Target, a phosphatase from Cyanophyceae (possibly a single domain): MEYGTKVTDTLTTMGQVRVEQLQEAVQEGFSSVLNLRVPNELGFWAGEQQVAESLGLCYAHIPLRLEHLEEAVIAQILRQLDQLPKPVLVHCAAGMRSTAIALLSTAIAERLTPEQTVEKAYAIGFHYIDNTLVSPQLKERFFDYVAQHSRAKRPAERHTEAQAA

Starting binder, a 91-residue minibinder: MSRQEKIKKFVAKNLKKIKKEEGVKDPFSKKLLKEAKEYASRAKSVQEVLDLYFIVYNKINREGNSKKLKELLKAFEEFFKKFIKLIRKLS

Co-folded model of the target and the binder:
């Protein structure tokens, strides 16, 4: 995907897509699109879902507001990513929200520490984490979420997995 | 003065200043300033201002890393810092 960020073999992130980019995604073998934009954002494409589905892409839309991050919304997005047919194209307006979400998904799946998550961000070219225009509170919430959900399983979680296995 | 008038005046003044001070003459930078002005004049939230900043950031970085482009990006960063403060004040 031109101007896409490949976060994992199954997750690519972008800003707002056009018809041509949805067509490119199909040609490259993408199965799904996850749209994180709020419907009243400037430049929101109301027809996007209909076009994506007409091209055979599975489509989900879960609005994410950076200034009002709620754990329940993040969990909903991550659950949707787990359920969507892969590979998934995740997008927002400029790629910041979508890449932050893909990094969270990766950090949880790979049990990354906050420090390892920063290293991954730099490796994929996502330098927004250090950007001075992103508020310290937003950065703190992102890394707190990583710390809470991605580290080595707690003893209770280990017992549950051993029982399921 | 209404919220919209304050935003439009701020955007027009500051983007005109960037065009003059950075000596914008090339087609890429002219188009970028025109698109940024159109978008910024309609922005209503910190989220939309951040979206525009990252759109500008991405477009400049895709174009190249020349001294002129780095100076243009720095000028935009100063504009966006002021713009976020204005939007928060008007909220």
């Amino acid at each position: 995907m031109e101007y896409g960020t490949k976060v994992t073999d199954t997750l690519t992130t972008m800003g707002q897509v056009r018809v041509e980019q949805l067509q490119e995604a199909v040609q490259e073998g993408f199965s799904s699109v996850l749209n994180l934009r709020v419907p009243n954002e400037l430049g929101f494409w109301a027809g996007e879902q209909q076009v994506a589905e007409s091209l055979g892409l599975c489509y989900a839309h879960i609005p994410l507001r950076l200034e009002h991050l709620e754990e329940a919304v993040i969990a909903q997005i991550l659950r949707q990513l787990d359920q969507l047919p892969k590979p998934v194209l995740v997008h927002c307006a400029a790629g910041m929200r979508s890449t932050a979400i893909a990094l969270l998904s990766t950090a949880i799946a790979e049990r990354l520490t906050p420090e390892q998550t920063v290293e991954k961000a730099y490796a994929i070219g996502f330098h927004y984490i250090d950007n001075t225009l992103v508020s310290p509170q937003l950065k703190e919430r992102f890394f707190d979420y990583v710390a809470q959900h991605s580290r080595a399983k707690r003893p209770a979680e280990r017992h549950t997995e051993a029982q399921a296995a | 003065m209404s919220r919209q008038e304050k935003i439009k005046k701020f955007v027009a003044k500051n983007l005109k200043k960037i065009k003059k001070e950075e000596g914008v003459k090339d087609p890429f930078s002219k188009k970028l300033l025109k698109e940024a002005k159109e978008y910024a004049s309609r922005a209503k939230s910190v989220q939309e201002v951040l979206d525009l900043y990252f759109i500008v950031y991405n477009k400049i970085n895709r174009e190249g890393n020349s001294k002129k482009l780095k100076e243009l990006l720095k000028a935009f960063e100063e504009f966006f810092k002021k713009f976020i403060k204005l939007i928060r004040k008007l909220s």

The site on the target combined loops around Leu42, Leu66, Ala94 and Leu133 with the helical residues Met96, Arg97 and Tyr128. The binder met it mainly through helix 3. All structures and binding outcomes here were computed, not measured. Each mutant was made from, and compared with, the best design so far, called the incumbent.

## Mutant 1

Glu48Phe and Tyr53Gln both altered helix 3. Glu48 had hydrogen-bonded to the backbone of target Leu42, while Tyr53 had bonded to target Asn131 and lain against Leu133. Predicted binding was sharply reduced. No reliable complex emerged, and neither mutation could be blamed individually.

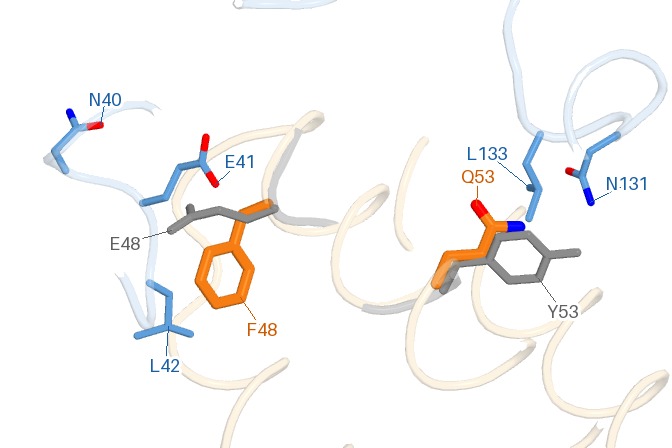
Glu48Phe and Tyr53Gln overlaid on the incumbent's pose near Leu42, Asn131 and Leu133, with old side chains gray, new ones orange and target residues blue. Throughout, dashed lines are the polar contacts of just the one model drawn; the text counts only contacts that most of the models share.

## Mutant 2

Gln47Asn shortened a helix 3 residue that touched target Arg97 and bonded to the Leu66 backbone; Arg62Glu reversed a charge beside target Tyr3. The pair underperformed badly in silico. Asn47 kept only the backbone bond, Glu62 found no stable partner, and binder Tyr39 and Leu50 lost target contacts.

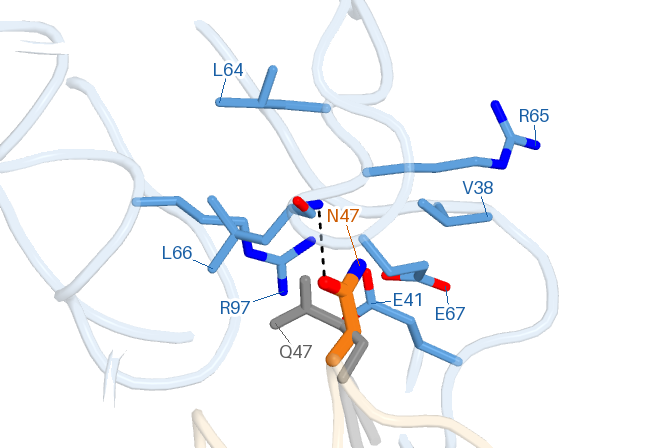
Gln47Asn with target Leu66, Glu67 and Arg97.

## Mutant 3

Gln47Glu placed a carboxylate where the amide had met target Leu66 and Arg97. It was predicted to be very harmful. Glu47 still touched Leu66 but lost the backbone bond and Arg97, suggesting that this pose accommodated the charge poorly.

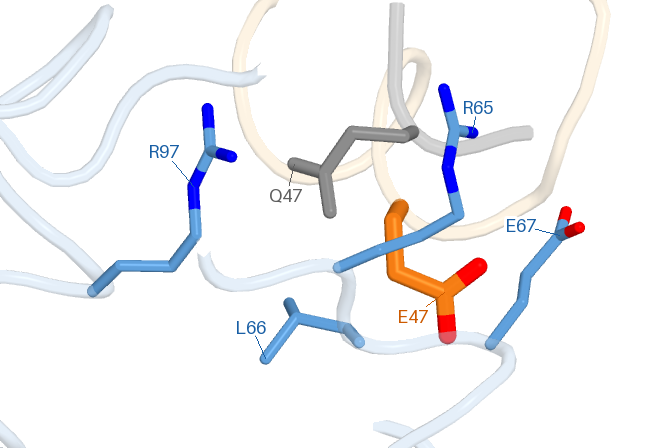
Gln47Glu beside target Arg65, Leu66, Glu67 and Arg97.

## Mutant 4

Arg62Tyr replaced the helix 3 residue resting against target Tyr3. Predicted binding fell steeply. Tyr62 retained Tyr3 and hydrogen-bonded to target Glu2, while binder Tyr57 reached target His127; these gains did not explain the decline.

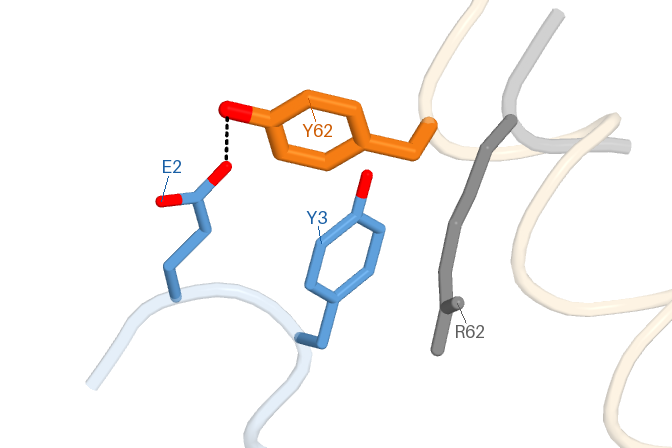
Arg62Tyr with target Glu2 and Tyr3.

## Mutant 5

Arg62Met again changed the neighbor of target Tyr3, and Phe80Arg changed a helix 4 contact with target Leu133. This mutant greatly underperformed in silico. Its placement was uncertain; a charge against leucine may have been costly, but the mutations were not separated.

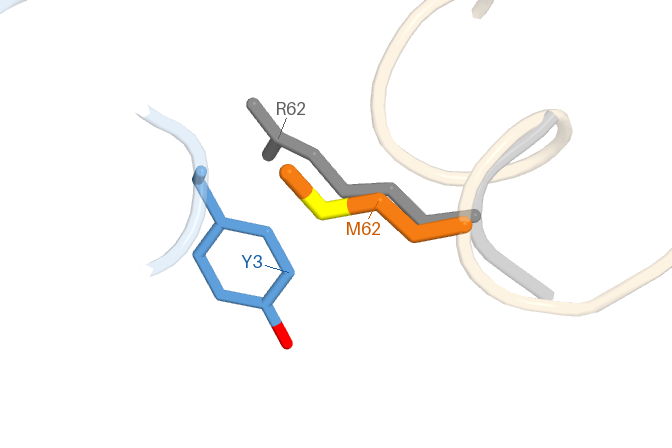
Arg62Met overlaid on the incumbent's pose near target Tyr3.

## Mutant 6

Asp51Glu lengthened a helix 3 acid that formed a salt bridge with target Arg97, touched Ala93 and lay near the like-charged Glu41. Predicted binding was strongly reduced. Those interactions survived, but binder Glu48 lost its bond to target Leu42, and Tyr57 left target Tyr128. The extra methylene may have displaced the helix.

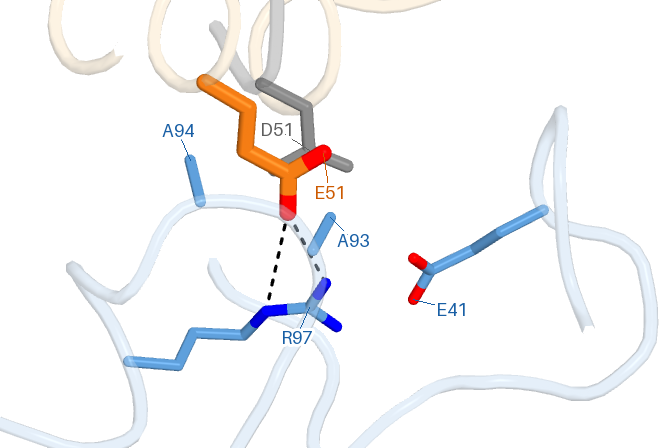
Asp51Glu among target Glu41, Ala93, Ala94 and Arg97.

## Mutant 7

Arg62Lys conserved the charge beside target Tyr3, and Ser91Gln changed the binder's last residue, which had no stable contact. Together they were predicted to be harmful. Lys62 still touched Tyr3 and Gln91 remained free, leaving no evident cause.

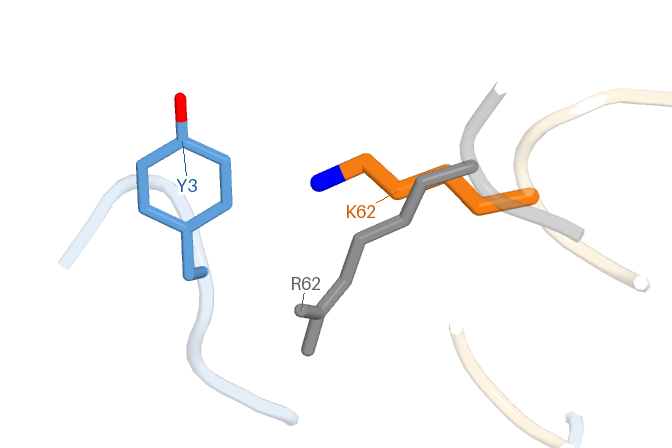
Arg62Lys next to target Tyr3.

## Mutant 8

Ile84Val trimmed a helix 4 residue that only grazed target Leu133. Predicted binding was essentially unchanged. Val84 made no lasting contact, so the original one probably mattered little. The incumbent was retained.

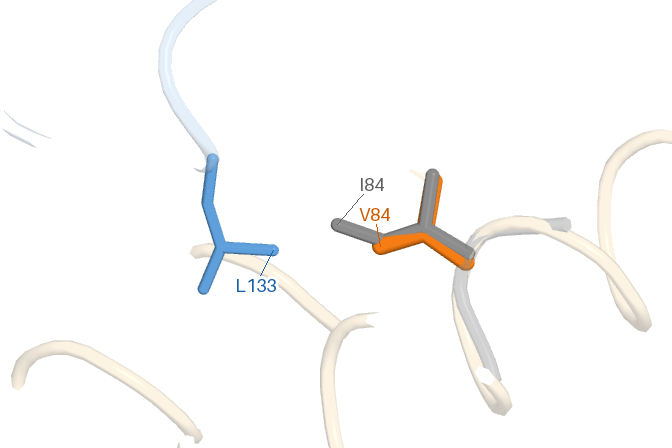
Ile84Val near target Leu133.

## Mutant 9

Gln47Asn, now alone, shortened the side chain contacting target Leu66 and Arg97. It underperformed in silico. Asn47 merely brushed target Leu66 and Glu67, apparently too short to hold the loop reliably in this pose.

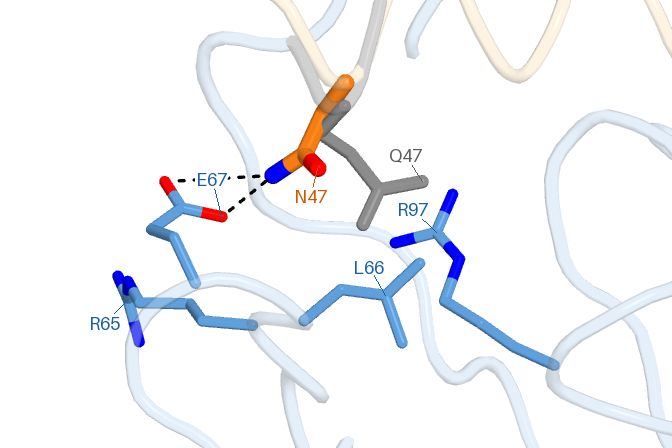
Gln47Asn facing target Leu66, Glu67 and Arg97.

## Mutant 10

Lys44Tyr altered a loop residue without stable contacts, and Lys81Tyr a helix 4 residue touching target Leu133. Predicted binding was reduced. Tyr44 hydrogen-bonded to target Asn40 and Tyr81 kept Leu133, but binder Tyr39, Gln47 and Tyr57 lost contacts, possibly outweighing the gain.

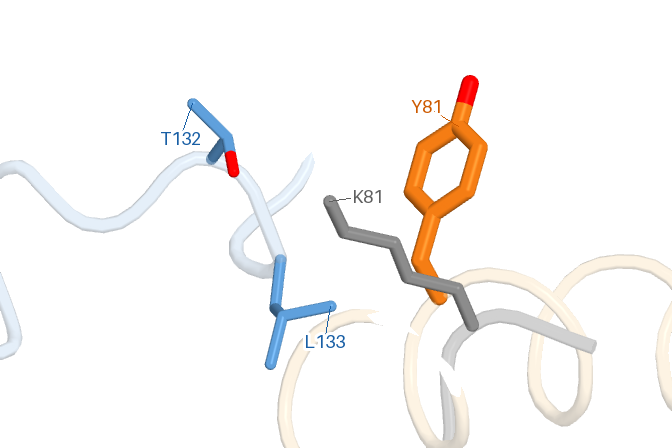
Lys81Tyr with target Thr132 and Leu133.

## Mutant 11

Tyr53Lys removed the ring lying against target Asn131 and Leu133. The mutation was predicted to be harmful. Lys53 bonded to the backbone of target Leu133 and Val134, while binder Leu50 moved from Leu133 to Leu66, and Tyr39 and Arg62 disengaged. The long, charged side chain may have fitted this largely nonpolar loop poorly.

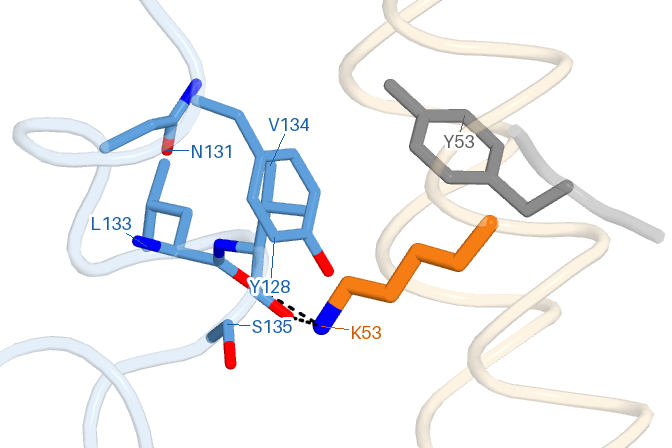
Tyr53Lys beside target Asn131, Leu133 and Val134.

## Mutant 12

Tyr53Ser removed the same ring from target Asn131 and Leu133, and Arg88His replaced a helix 4 residue grazing target Ser135. The pair outperformed the incumbent in silico and was carried forward. Ser53 hydrogen-bonded to target Tyr128, His88 had no stable partner, and binder Gln47, Asp51 and Arg62 shed some contacts. A small residue at 53 may have let helix 3 settle differently, although neither mutation was tested alone.

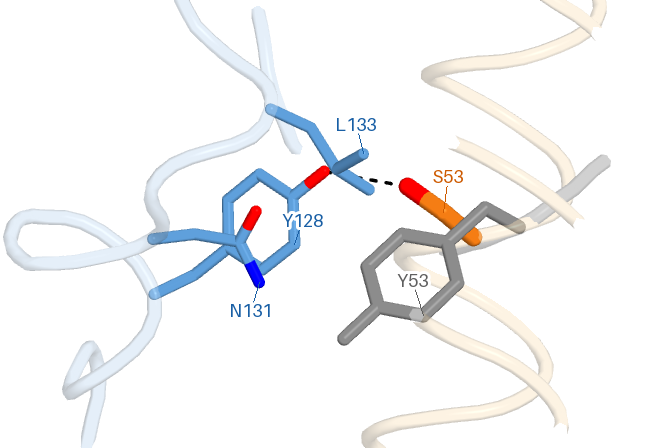
Tyr53Ser with target Tyr128, Asn131 and Leu133.

## Mutant 13

Gln47Asn and Arg62Glu were repeated on the new incumbent, where Gln47 bonded to the target Leu66 backbone and touched Arg97, and Arg62 was unengaged. This time the pair was predicted to be harmless, though it was not adopted. Asn47 bonded to target Glu41 and the Leu64 and Leu66 backbone, and Glu62 stayed free. The altered pose seemingly brought the loop within asparagine's reach.

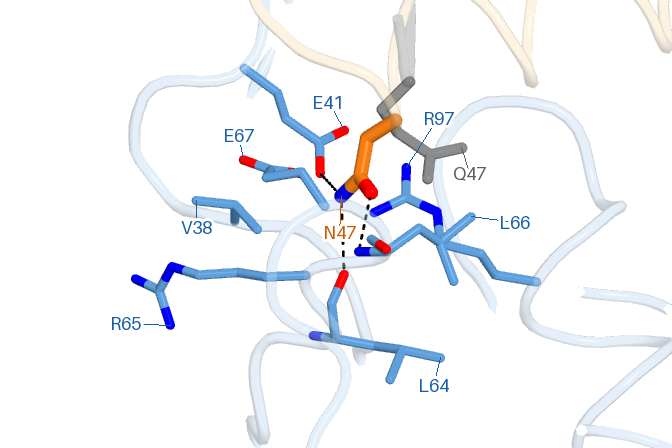
Gln47Asn among target Glu41, Leu64, Leu66 and Arg97.

## Mutant 14

Gln47Met removed the amide bonded to target Leu66, and Tyr57Arg replaced a helix 3 ring against target His127 and Tyr128. Predicted binding was about the same, and the incumbent stood. Met47 lay along target Glu41, Arg65, Leu66 and Arg97, while Arg57 kept only Tyr128. Broader packing may have offset lost hydrogen bonds, including that of binder Glu48.

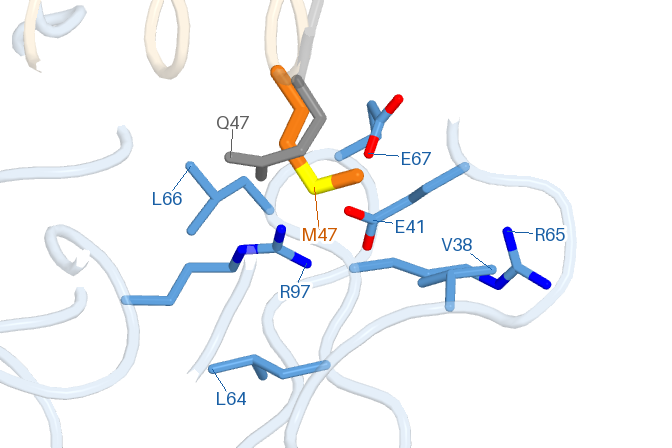
Gln47Met with target Glu41, Arg65, Leu66 and Arg97.

## Mutant 15

Phe54Glu replaced the helix 3 ring nestled among target Ala94, Gly95, Met96, Phe126 and Tyr128. It underperformed in silico. Glu54 hydrogen-bonded to target His127 and Tyr128 but lost Gly95 and Phe126, and binder Tyr57 left Tyr128. Polar bonds probably could not repay placing a charge in this hydrophobic pocket.

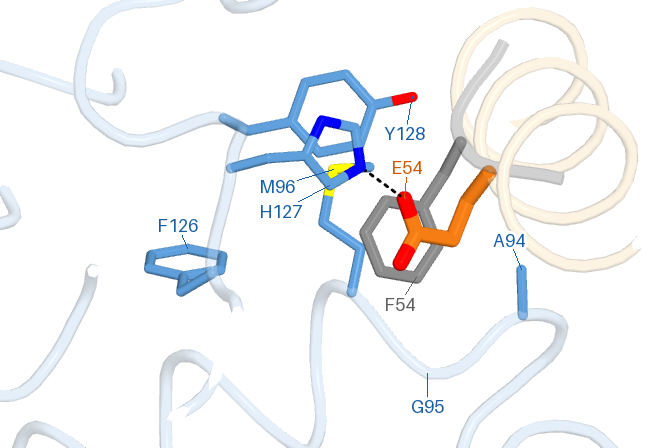
Phe54Glu among target Met96, Phe126, His127 and Tyr128.

## Mutant 16

Ile55Ser shrank a helix 3 residue touching target Ala94. The mutation was predicted to be harmless but was not kept. Ser55 made only marginal contact while binder Asp51 regained target Ala93, suggesting that bulk here was dispensable.

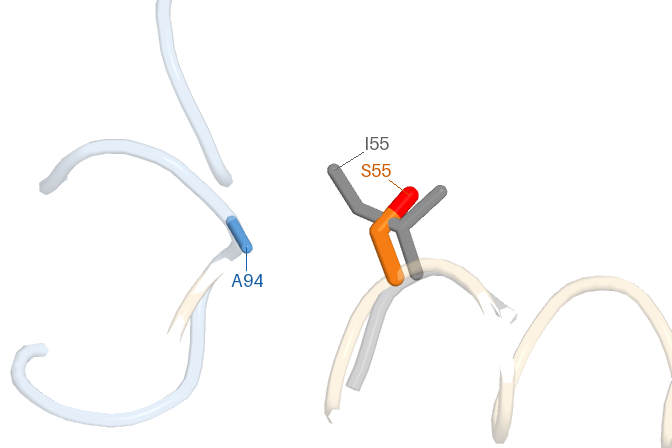
Ile55Ser next to target Ala94.

## Mutant 17

Glu48Leu removed the bond to the target Leu42 backbone, and Phe54Trp enlarged the ring in the target's Met96 pocket. Predicted binding was severely reduced. No dependable pose was obtained; crowding of the pocket, loss of the acid, or both may have been responsible.

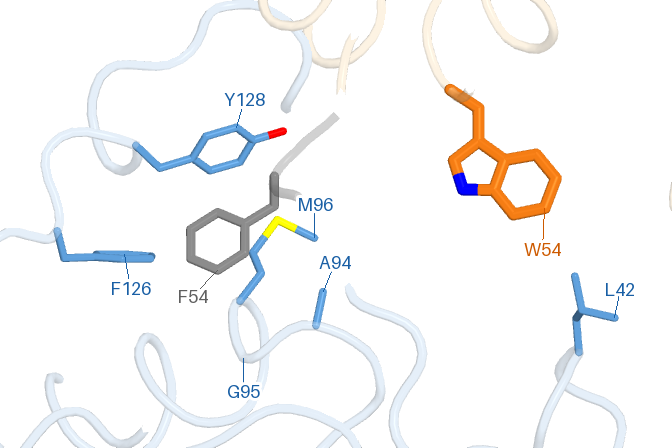
Phe54Trp overlaid on the incumbent's pose near target Met96, Phe126 and Tyr128.

## Mutant 18

Gln47Glu was revisited with Ser53 and His88 in place, again replacing the amide that met target Leu66 and Arg97. Predicted binding was improved, and the mutant became the incumbent. Glu47 bonded to the backbone of target Leu66 and Glu67 and touched Arg65 and Arg97. Binder Leu50 and Phe80 left target Leu133 for Leu66 and Val134, respectively, and Tyr57 bonded to the target His127 backbone. Unlike in mutant 3, the carboxylate was apparently positioned to accept backbone hydrogen bonds near the arginines.

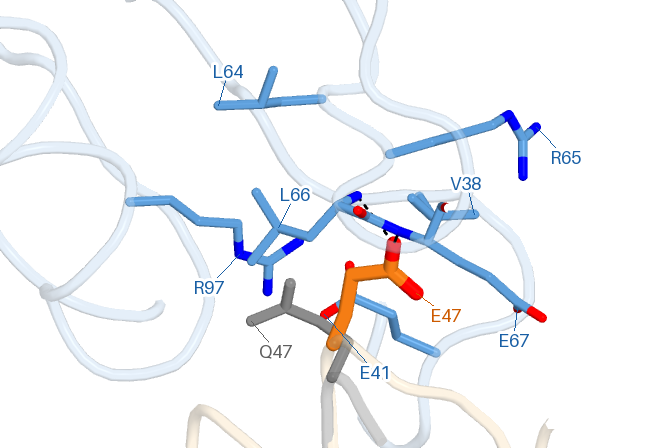
Gln47Glu with target Arg65, Leu66, Glu67 and Arg97.

## Design preferences

Mutant 18 was the best overall. It carried Gln47Glu, Tyr53Ser and Arg88His, outperformed the starting binder in silico and had a confidently predicted interface.

Final binder: MSRQEKIKKFVAKNLKKIKKEEGVKDPFSKKLLKEAKEYASRAKSVEEVLDLSFIVYNKINREGNSKKLKELLKAFEEFFKKFIKLIHKLS

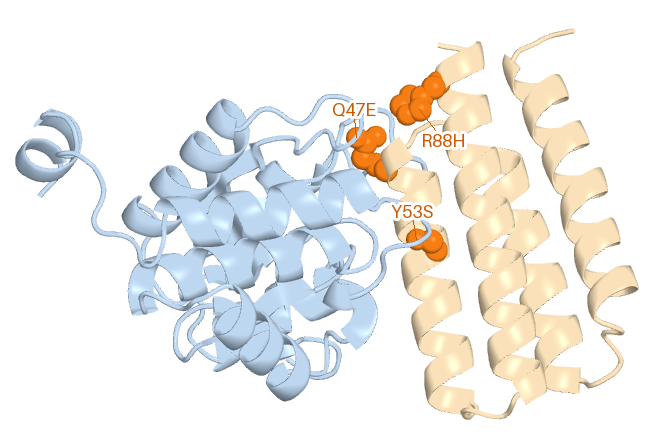
The final complex, with the target pale blue, the binder pale orange and side chains differing from the start as orange spheres.

The predictions favored an interface carried by binder helix 3, with Phe54 in the target's Met96–Phe126–Tyr128 pocket, flanked by nonpolar Leu50 and aromatic Tyr57. They preferred the short Asp51 opposite target Arg97 and, with Ser53 and His88 present, Glu47 against the backbone of target Leu66 and Glu67. A small polar residue at 53 appeared suitable beside target Tyr128, although it was tested only with His88. Binder positions 55 and 84 tolerated smaller side chains.

The predictions argued against a charge at 54, a longer acid at 51 and lysine at 53. Hydrophobic replacements for Glu48, which bonded to target Leu42, also fared badly, though only in double mutants. New hydrogen bonds at the edge of the site were not sufficient, and the side chain favored at 47 depended on the rest of the binder.